# Reading the interface between a minibinder and DsrE

The target is the bacterial sulfur reduction protein DsrE: MKPMSHFARKLFLSTLMASAISMPAIAEQPAPAPQIRIDVPVALKQAKVVFNLDHAAFSGDTPVGLKHMNLMLERFKQAGTESSLVAVFHGDAGYMLLNDEAYNAARKTSTGNPYKGMVEDLIKQGAQIEECVVTMKANKWGNENLLPGVKVNSGALGRIVQLVQEGYVMIQP

The starting design is a 64-residue minibinder: VEFASEDDFYREQERIEQEFLREFWREFGGNSGPSGRLHVFSREEQRAYVRFYLEYMRRYPYLQ

Predicted complex (target, then binder):
Amino acid sequence: MKPMSHFARKLFLSTLMASAISMPAIAEQPAPAPQIRIDVPVALKQAKVVFNLDHAAFSGDTPVGLKHMNLMLERFKQAGTESSLVAVFHGDAGYMLLNDEAYNAARKTSTGNPYKGMVEDLIKQGAQIEECVVTMKANKWGNENLLPGVKVNSGALGRIVQLVQEGYVMIQP
Amino acid sequence: VEFASEDDFYREQERIEQEFLREFWREFGGNSGPSGRLHVFSREEQRAYVRFYLEYMRRYPYLQ
């Protein structure tokens, strides 16, 4: 191994000084998030919830029902809550469960169903996503027109009554 | 009541279900305030929903 010469030591010192000077240690870090303390943790042992989606509710471009169902399932998972979440789509909300081809035809678009990702995430998390047969018949949709994993009930109104009588809390966006 | 086709039957069923929704929401005031909020139904509101449904079933027995 070659011994370091006097010139090599000076070169290292110059390189270190240049690196130290040229490195802005001032690259601003993002501000730390505000501190949060949870004083009232929600510790449900079990939650049974039915979302009644009889119209497409939006806050700007955000579908309110789909967003809140995803957030709710995340919270239940984090808290260890044993949950059953059923979403019943009917009436003017029925189109939100269409596959890309059927969505484009029904909505006169060309880019597919923009809600597909949120619906898929809900199903992956164990939510039961239902489309009403009456809505489908009225629009001439079949099962092949729905996103994969969507279930079809025999009537949304009766389904919601059934779930309420089974102890589900009904939520309407 | 007589229907010319199965399609006509389901269109009438959907029309009646929309009437149910309009009557129920008229009595209970619809969704909560600014968009982005959820309405969580009380036990009384849920019982009212069941009562309205059963009344519609009695009113339109040919849909059973």

The binder lays two helices and a connecting loop across the site. Its first helix runs from target residues K137 and K140 toward L157, its loop pairs with the target backbone at M170 and Q172, and its second helix covers a hydrophobic patch around target V161.

All structures and binding outcomes here are computed, not measured in a lab. Each variant is made from, and compared with, the best design so far, called the template. Mutated positions always belong to the binder.

## The loop and the hydrophobic patch

The first variant combines Q to L at position 13, L to H at position 38 and Y to S at position 49. In the template, Q13 touches target V134, L38 nestles among target F51, H68, I171 and P173, and Y49 covers target I160, V161 and M170. Where does its predicted binding stand? Far behind the template. No reliable bound arrangement emerges, so new contacts cannot be read. Disrupting two hydrophobic contacts at once is a plausible cause.

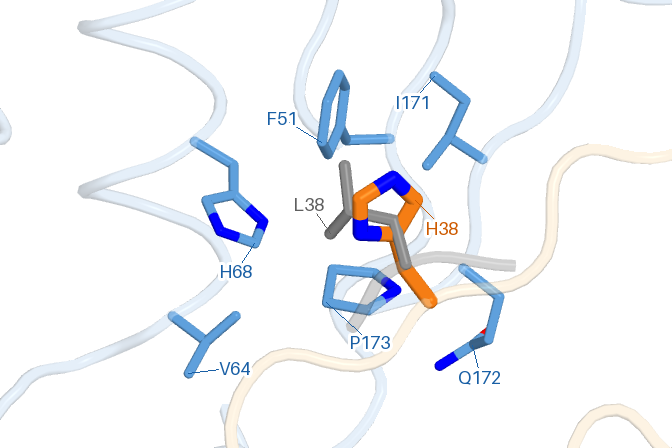
L to H at position 38, with the old side chain gray, the new one orange and target residues, including F51, H68 and I171, blue. Only one of the repeated predictions is pictured each time, with dashes for its possible hydrogen bonds; only those that persist from model to model count as bonds in the text.

Next come E to Q at position 14, N to S at position 31 and H to Y at position 39. E14 rests against target A138, N31 has no lasting partner, and H39 hydrogen-bonds to target Q172. Does this improve or worsen predicted binding? Neither; it looks neutral. All three positions keep their roles. The bond at 39 joins two backbones, which probably explains why it survives a new side chain.

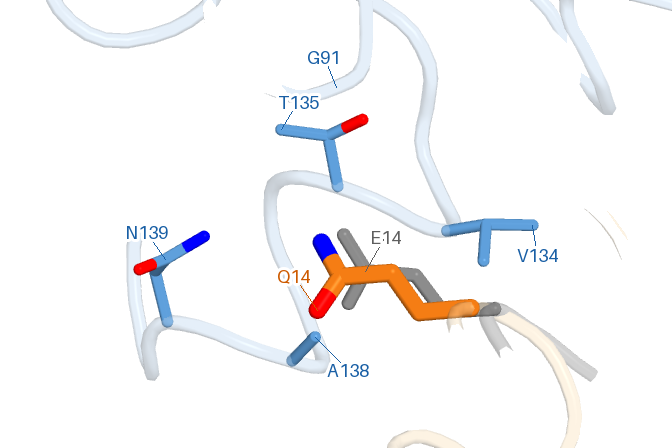
E to Q at position 14, near target T135 and A138.

Which way does predicted affinity move with Y to F at position 49, the ring lying over target I160, V161 and M170? Upward, and this variant becomes the template. F49 keeps the same partners, though binder F41 loses contact with target Q172. Phenylalanine is tyrosine without its hydroxyl, so the likely benefit is removing a polar group from greasy surroundings.

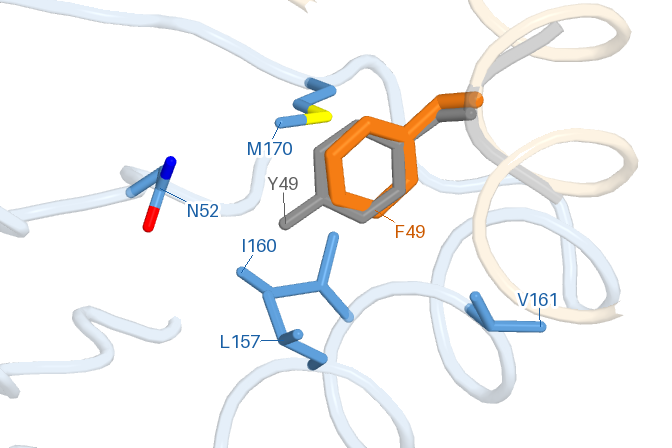
Y to F at position 49, beside target I160, V161 and M170.

## Along the two helices

Now take D to Y at position 7, Y to D at position 10 and E to S at position 14. In this template, D7 forms a salt bridge with target K140, Y10 hydrogen-bonds to target K137, and E14 bonds to target T135 and the G91 backbone. Where does the variant stand? Level with the template in predicted binding. Y7 touches target K140 and bonds to the A138 backbone, D10 still meets target K137, and S14 hardly reaches the surface. Gains and losses may cancel.

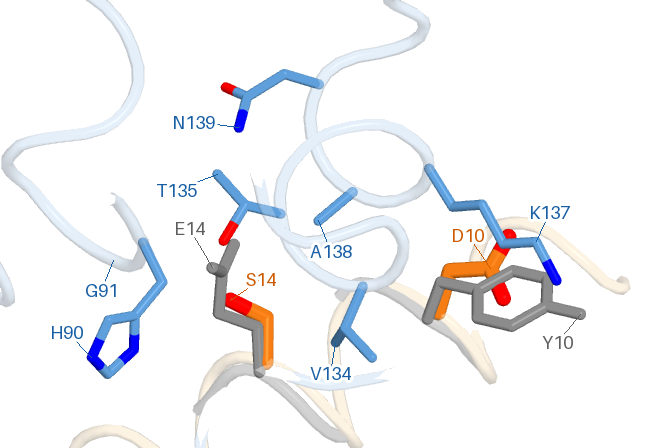
E to S at position 14 and Y to D at position 10, near target G91, T135 and K137.

Binder Q46 lies against target V164 and M170 and hydrogen-bonds to the latter's backbone. Does Q to M at position 46 help or hurt? Neither, by the prediction. Methionine gives up the bond but adds contact with target V169, perhaps an even trade.

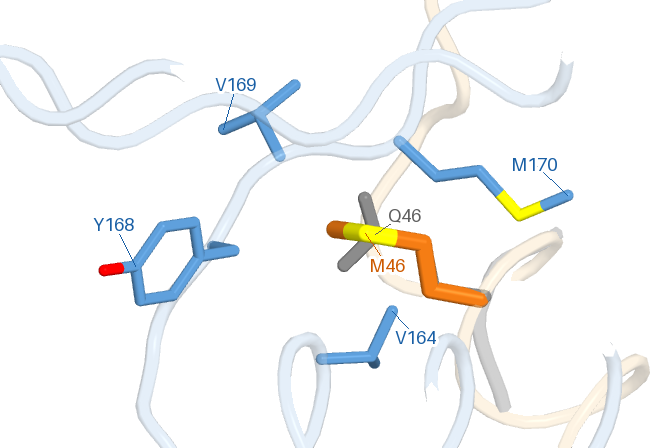
Q to M at position 46, beside target V164, V169 and M170.

Another variant joins G to R at position 36, Q to N at position 46 and Y to F at position 53. The G36 backbone bonds to target H68, Q46 holds target V164 and M170, and Y53 covers target L157, G158 and V161. Which direction does computed affinity take? Downward. R36 has no stable contact, N46 retains only target V164, and F53 keeps all of tyrosine's partners. The lost hydrogen bonds or a less flexible loop could be responsible, but the effects are not separated here.

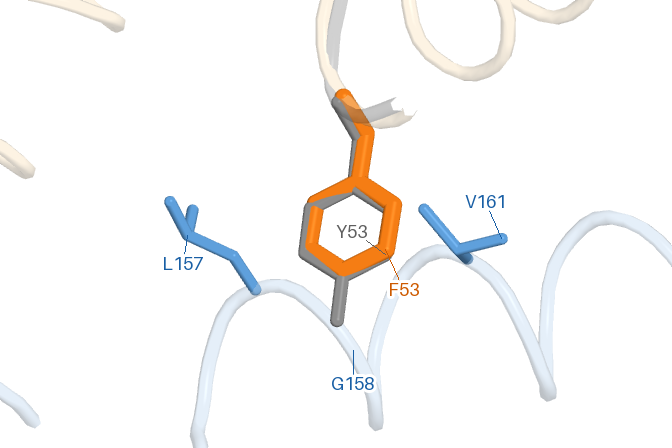
Y to F at position 53, against target L157, G158 and V161.

Where does D to Q at position 7, replacing the salt-bridge partner of target K140, leave predicted binding? Ahead, making this the new template. Q7 touches target A138 and K140 and bonds to the A138 backbone, while binder Y10 gains contact with target V134. A longer, neutral side chain may fit this helix end better. Tyrosine made similar contacts without a gain, but its companion mutations may have masked one.

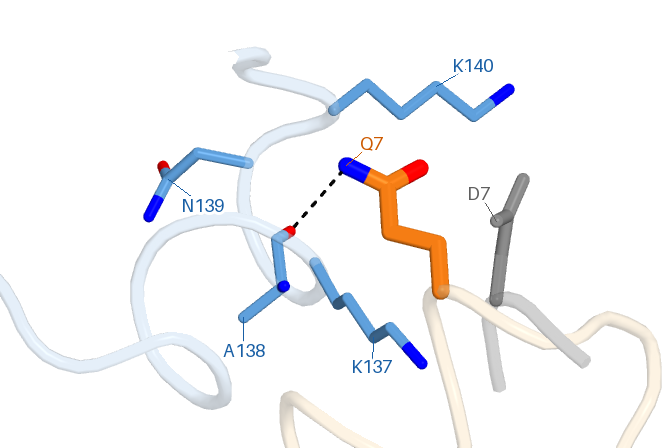
D to Q at position 7, near target A138 and K140.

## Around the rim and across the patch

Binder S32 sits in the loop without a regular target partner. Does S to P at position 32 improve or worsen modelled binding? It looks neutral. Proline settles against target Q172 and P173, so an added contact need not bring an advantage.

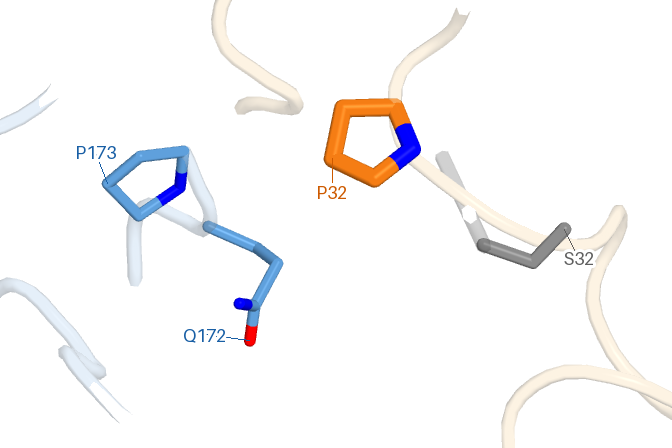
S to P at position 32, near target Q172 and P173, with the old binder laid onto the new pose.

Binder E19 also stays clear of the target. Which way does predicted affinity move with E to Q at position 19? Nowhere; it stays put. Q19 finds no partner either, suggesting that this charge matters little to the interface.

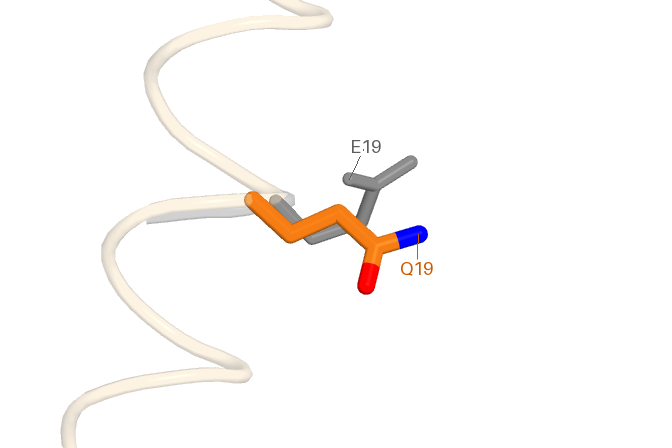
E to Q at position 19, with no target residue close enough to draw.

Consider E to Q at position 14, G to S at position 36 and F to D at position 49. E14 bonds to target G91 and T135, G36 now grazes target V64, and F49 covers target I160, V161 and M170. Where does this combination stand? Behind the template in predicted binding. Q14 keeps the bond to target T135 and S36 only skims the surface, while D49 retains just target M170. Elsewhere, binder Q18 and W25 gain contacts and F20 loses its own. Placing a charge on the hydrophobic patch is the likeliest cost, though it is not tested alone.

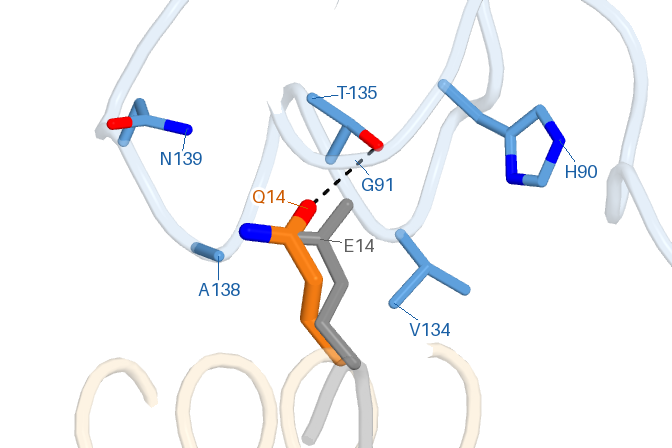
E to Q at position 14, beside target G91 and T135.

Binder Q18 only brushes target D54, H90 and G91. Is predicted binding better or worse with Q to H at position 18? About the same. Histidine makes no lasting contact, and there was apparently little to lose.

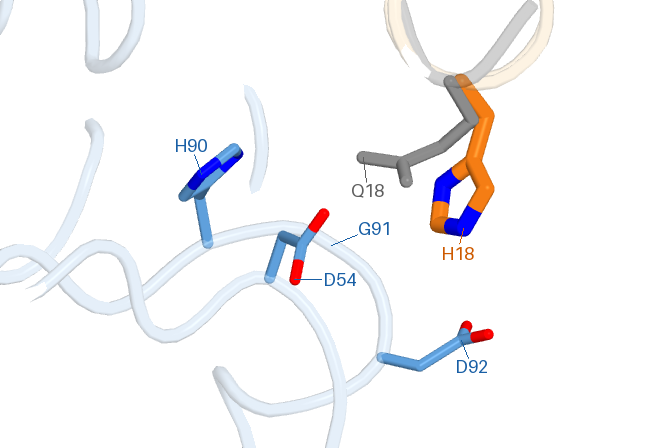
Q to H at position 18, near target D54, H90 and G91.

G to I at position 30, S to P at position 32 and F to E at position 52 all replace residues with no consistent target contact. Which way does expected affinity go? Upward, and all three pass into the template. P32 meets target Q172, while I30 and E52 stay off the target. Binder Y10 loses its bond to target K137, and binder F49 slips away from target I160. These contacts do not explain the gain, especially as the proline alone was neutral.

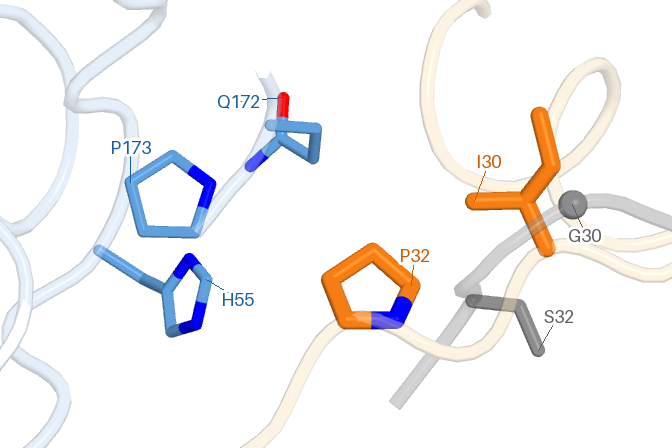
S to P at position 32 and G to I at position 30, with target H55, Q172 and P173 and the old binder laid onto the new pose.

## The helix faces

Binder F20 leans on target L157. Where does F to V at position 20 place the design? Level with the template, as predicted binding goes. The smaller valine loses that contact, but binder F41 and F49 regain target Q172 and I160, respectively, which may compensate.

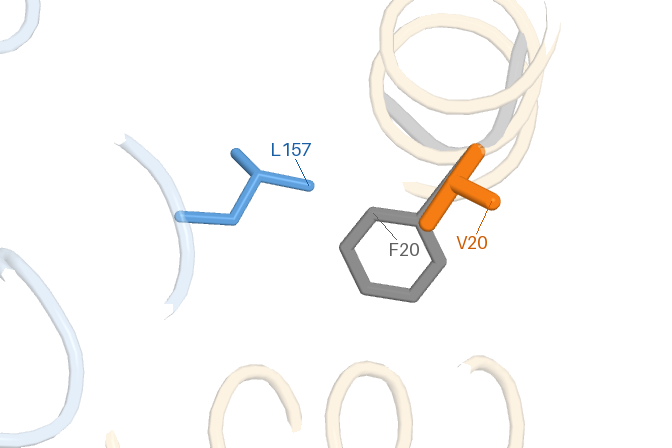
F to V at position 20, near target L157.

Binder E14 still hydrogen-bonds to target T135 and the G91 backbone. Does E to Q at position 14, on its own, improve or worsen computed binding? Neither. Q14 keeps the bond to target T135 but merely touches G91, and binder Q18 loses a bond it had formed with target H90. The negative charge seems dispensable.

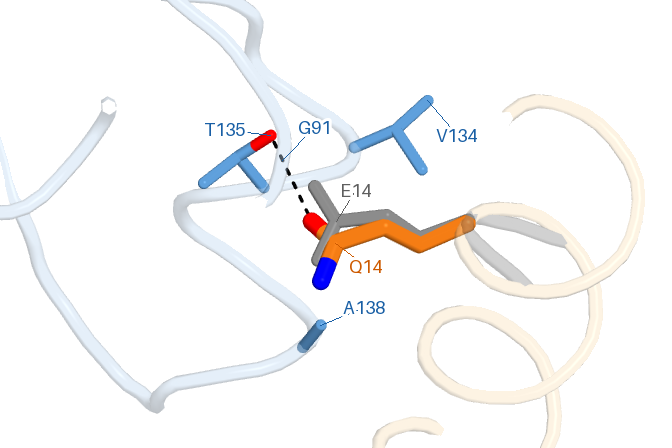
E to Q at position 14, near target G91 and T135, with the old binder overlaid on the new pose.

Binder Q46 now bonds to the backbones of target Y168 and M170 while touching V164. Which direction does predicted affinity move with Q to N at position 46? It stays put. The shorter amide still bonds to target M170, and binder F49 and V50 pick up contacts. This hints that asparagine was not solely behind the earlier decline, although the template has since changed.

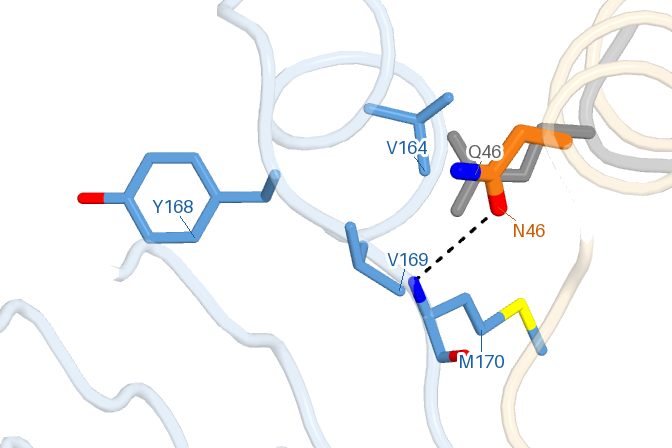
Q to N at position 46, beside target V164, Y168 and M170.

## Around target I171

Take E to W at position 6, E to N at position 14 and L to H at position 38. E6 forms a salt bridge with target K137, E14 bonds to target G91 and T135, and L38 sits among target F51, H68, I171 and P173. Where does this variant stand? Far behind the template in predicted binding. The salt bridge is gone and N14 makes only glancing contact. H38 bonds to target H68 and touches I171 but loses F51 and P173. Both variants carrying this histidine fall steeply, suggesting that the pocket prefers a nonpolar occupant, though neither isolates it.

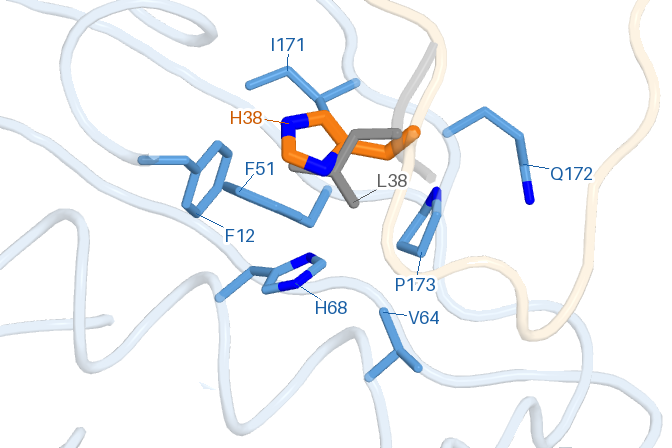
L to H at position 38, among target F51, H68, I171 and P173.

Binder V40 lightly touches target V169, M170 and I171. Does V to F at position 40 strengthen or weaken predicted binding? Neither; it looks neutral. The ring rests on target M72 and I171, so there appears to be room for bulk but little reward.

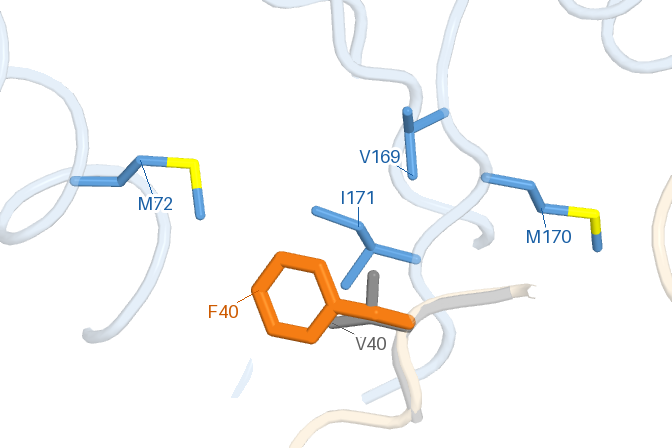
V to F at position 40, near target M72 and I171.

## The whole interface

The best design carries D to Q at position 7, G to I at position 30, S to P at position 32, Y to F at position 49 and F to E at position 52. Its predicted binding is far better than the starting design's, and its interface is modelled with confidence.

Its sequence is: VEFASEQDFYREQERIEQEFLREFWREFGINPGPSGRLHVFSREEQRAFVREYLEYMRRYPYLQ

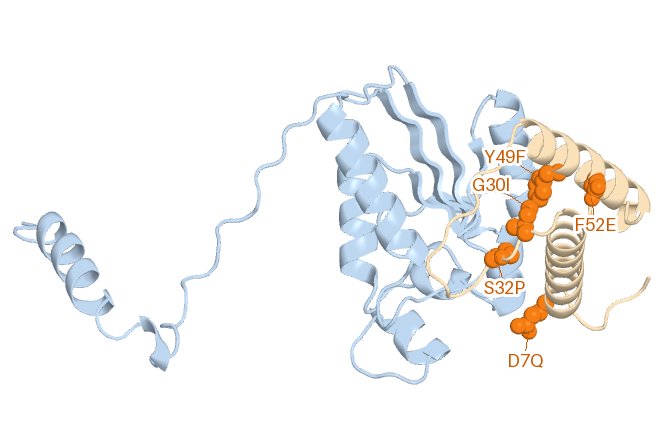
The final complex, with the target pale blue, the binder pale orange and side chains that differ from the start as orange spheres.

The predictions favor a hydrophobic center: binder L38 in the pocket by target F51 and I171, F49 over target V161 and M170, and an aromatic ring retained at 53 beside target L157. Binder H39 and F41 hold the loop through backbone hydrogen bonds. At the edge, glutamine is preferred to aspartate at binder position 7, where it reaches the target A138 backbone. Binder I30, P32 and E52 are favored as a set, for reasons the contacts leave open.

Binder positions 14, 18, 19, 20, 40 and 46 tolerate the single mutations tried. What the predictions argue against, on the evidence of combined mutations, is histidine at 38 and a small polar or charged residue at 49. Both positions appear best served by nonpolar side chains large enough to cover the target's hydrophobic surface.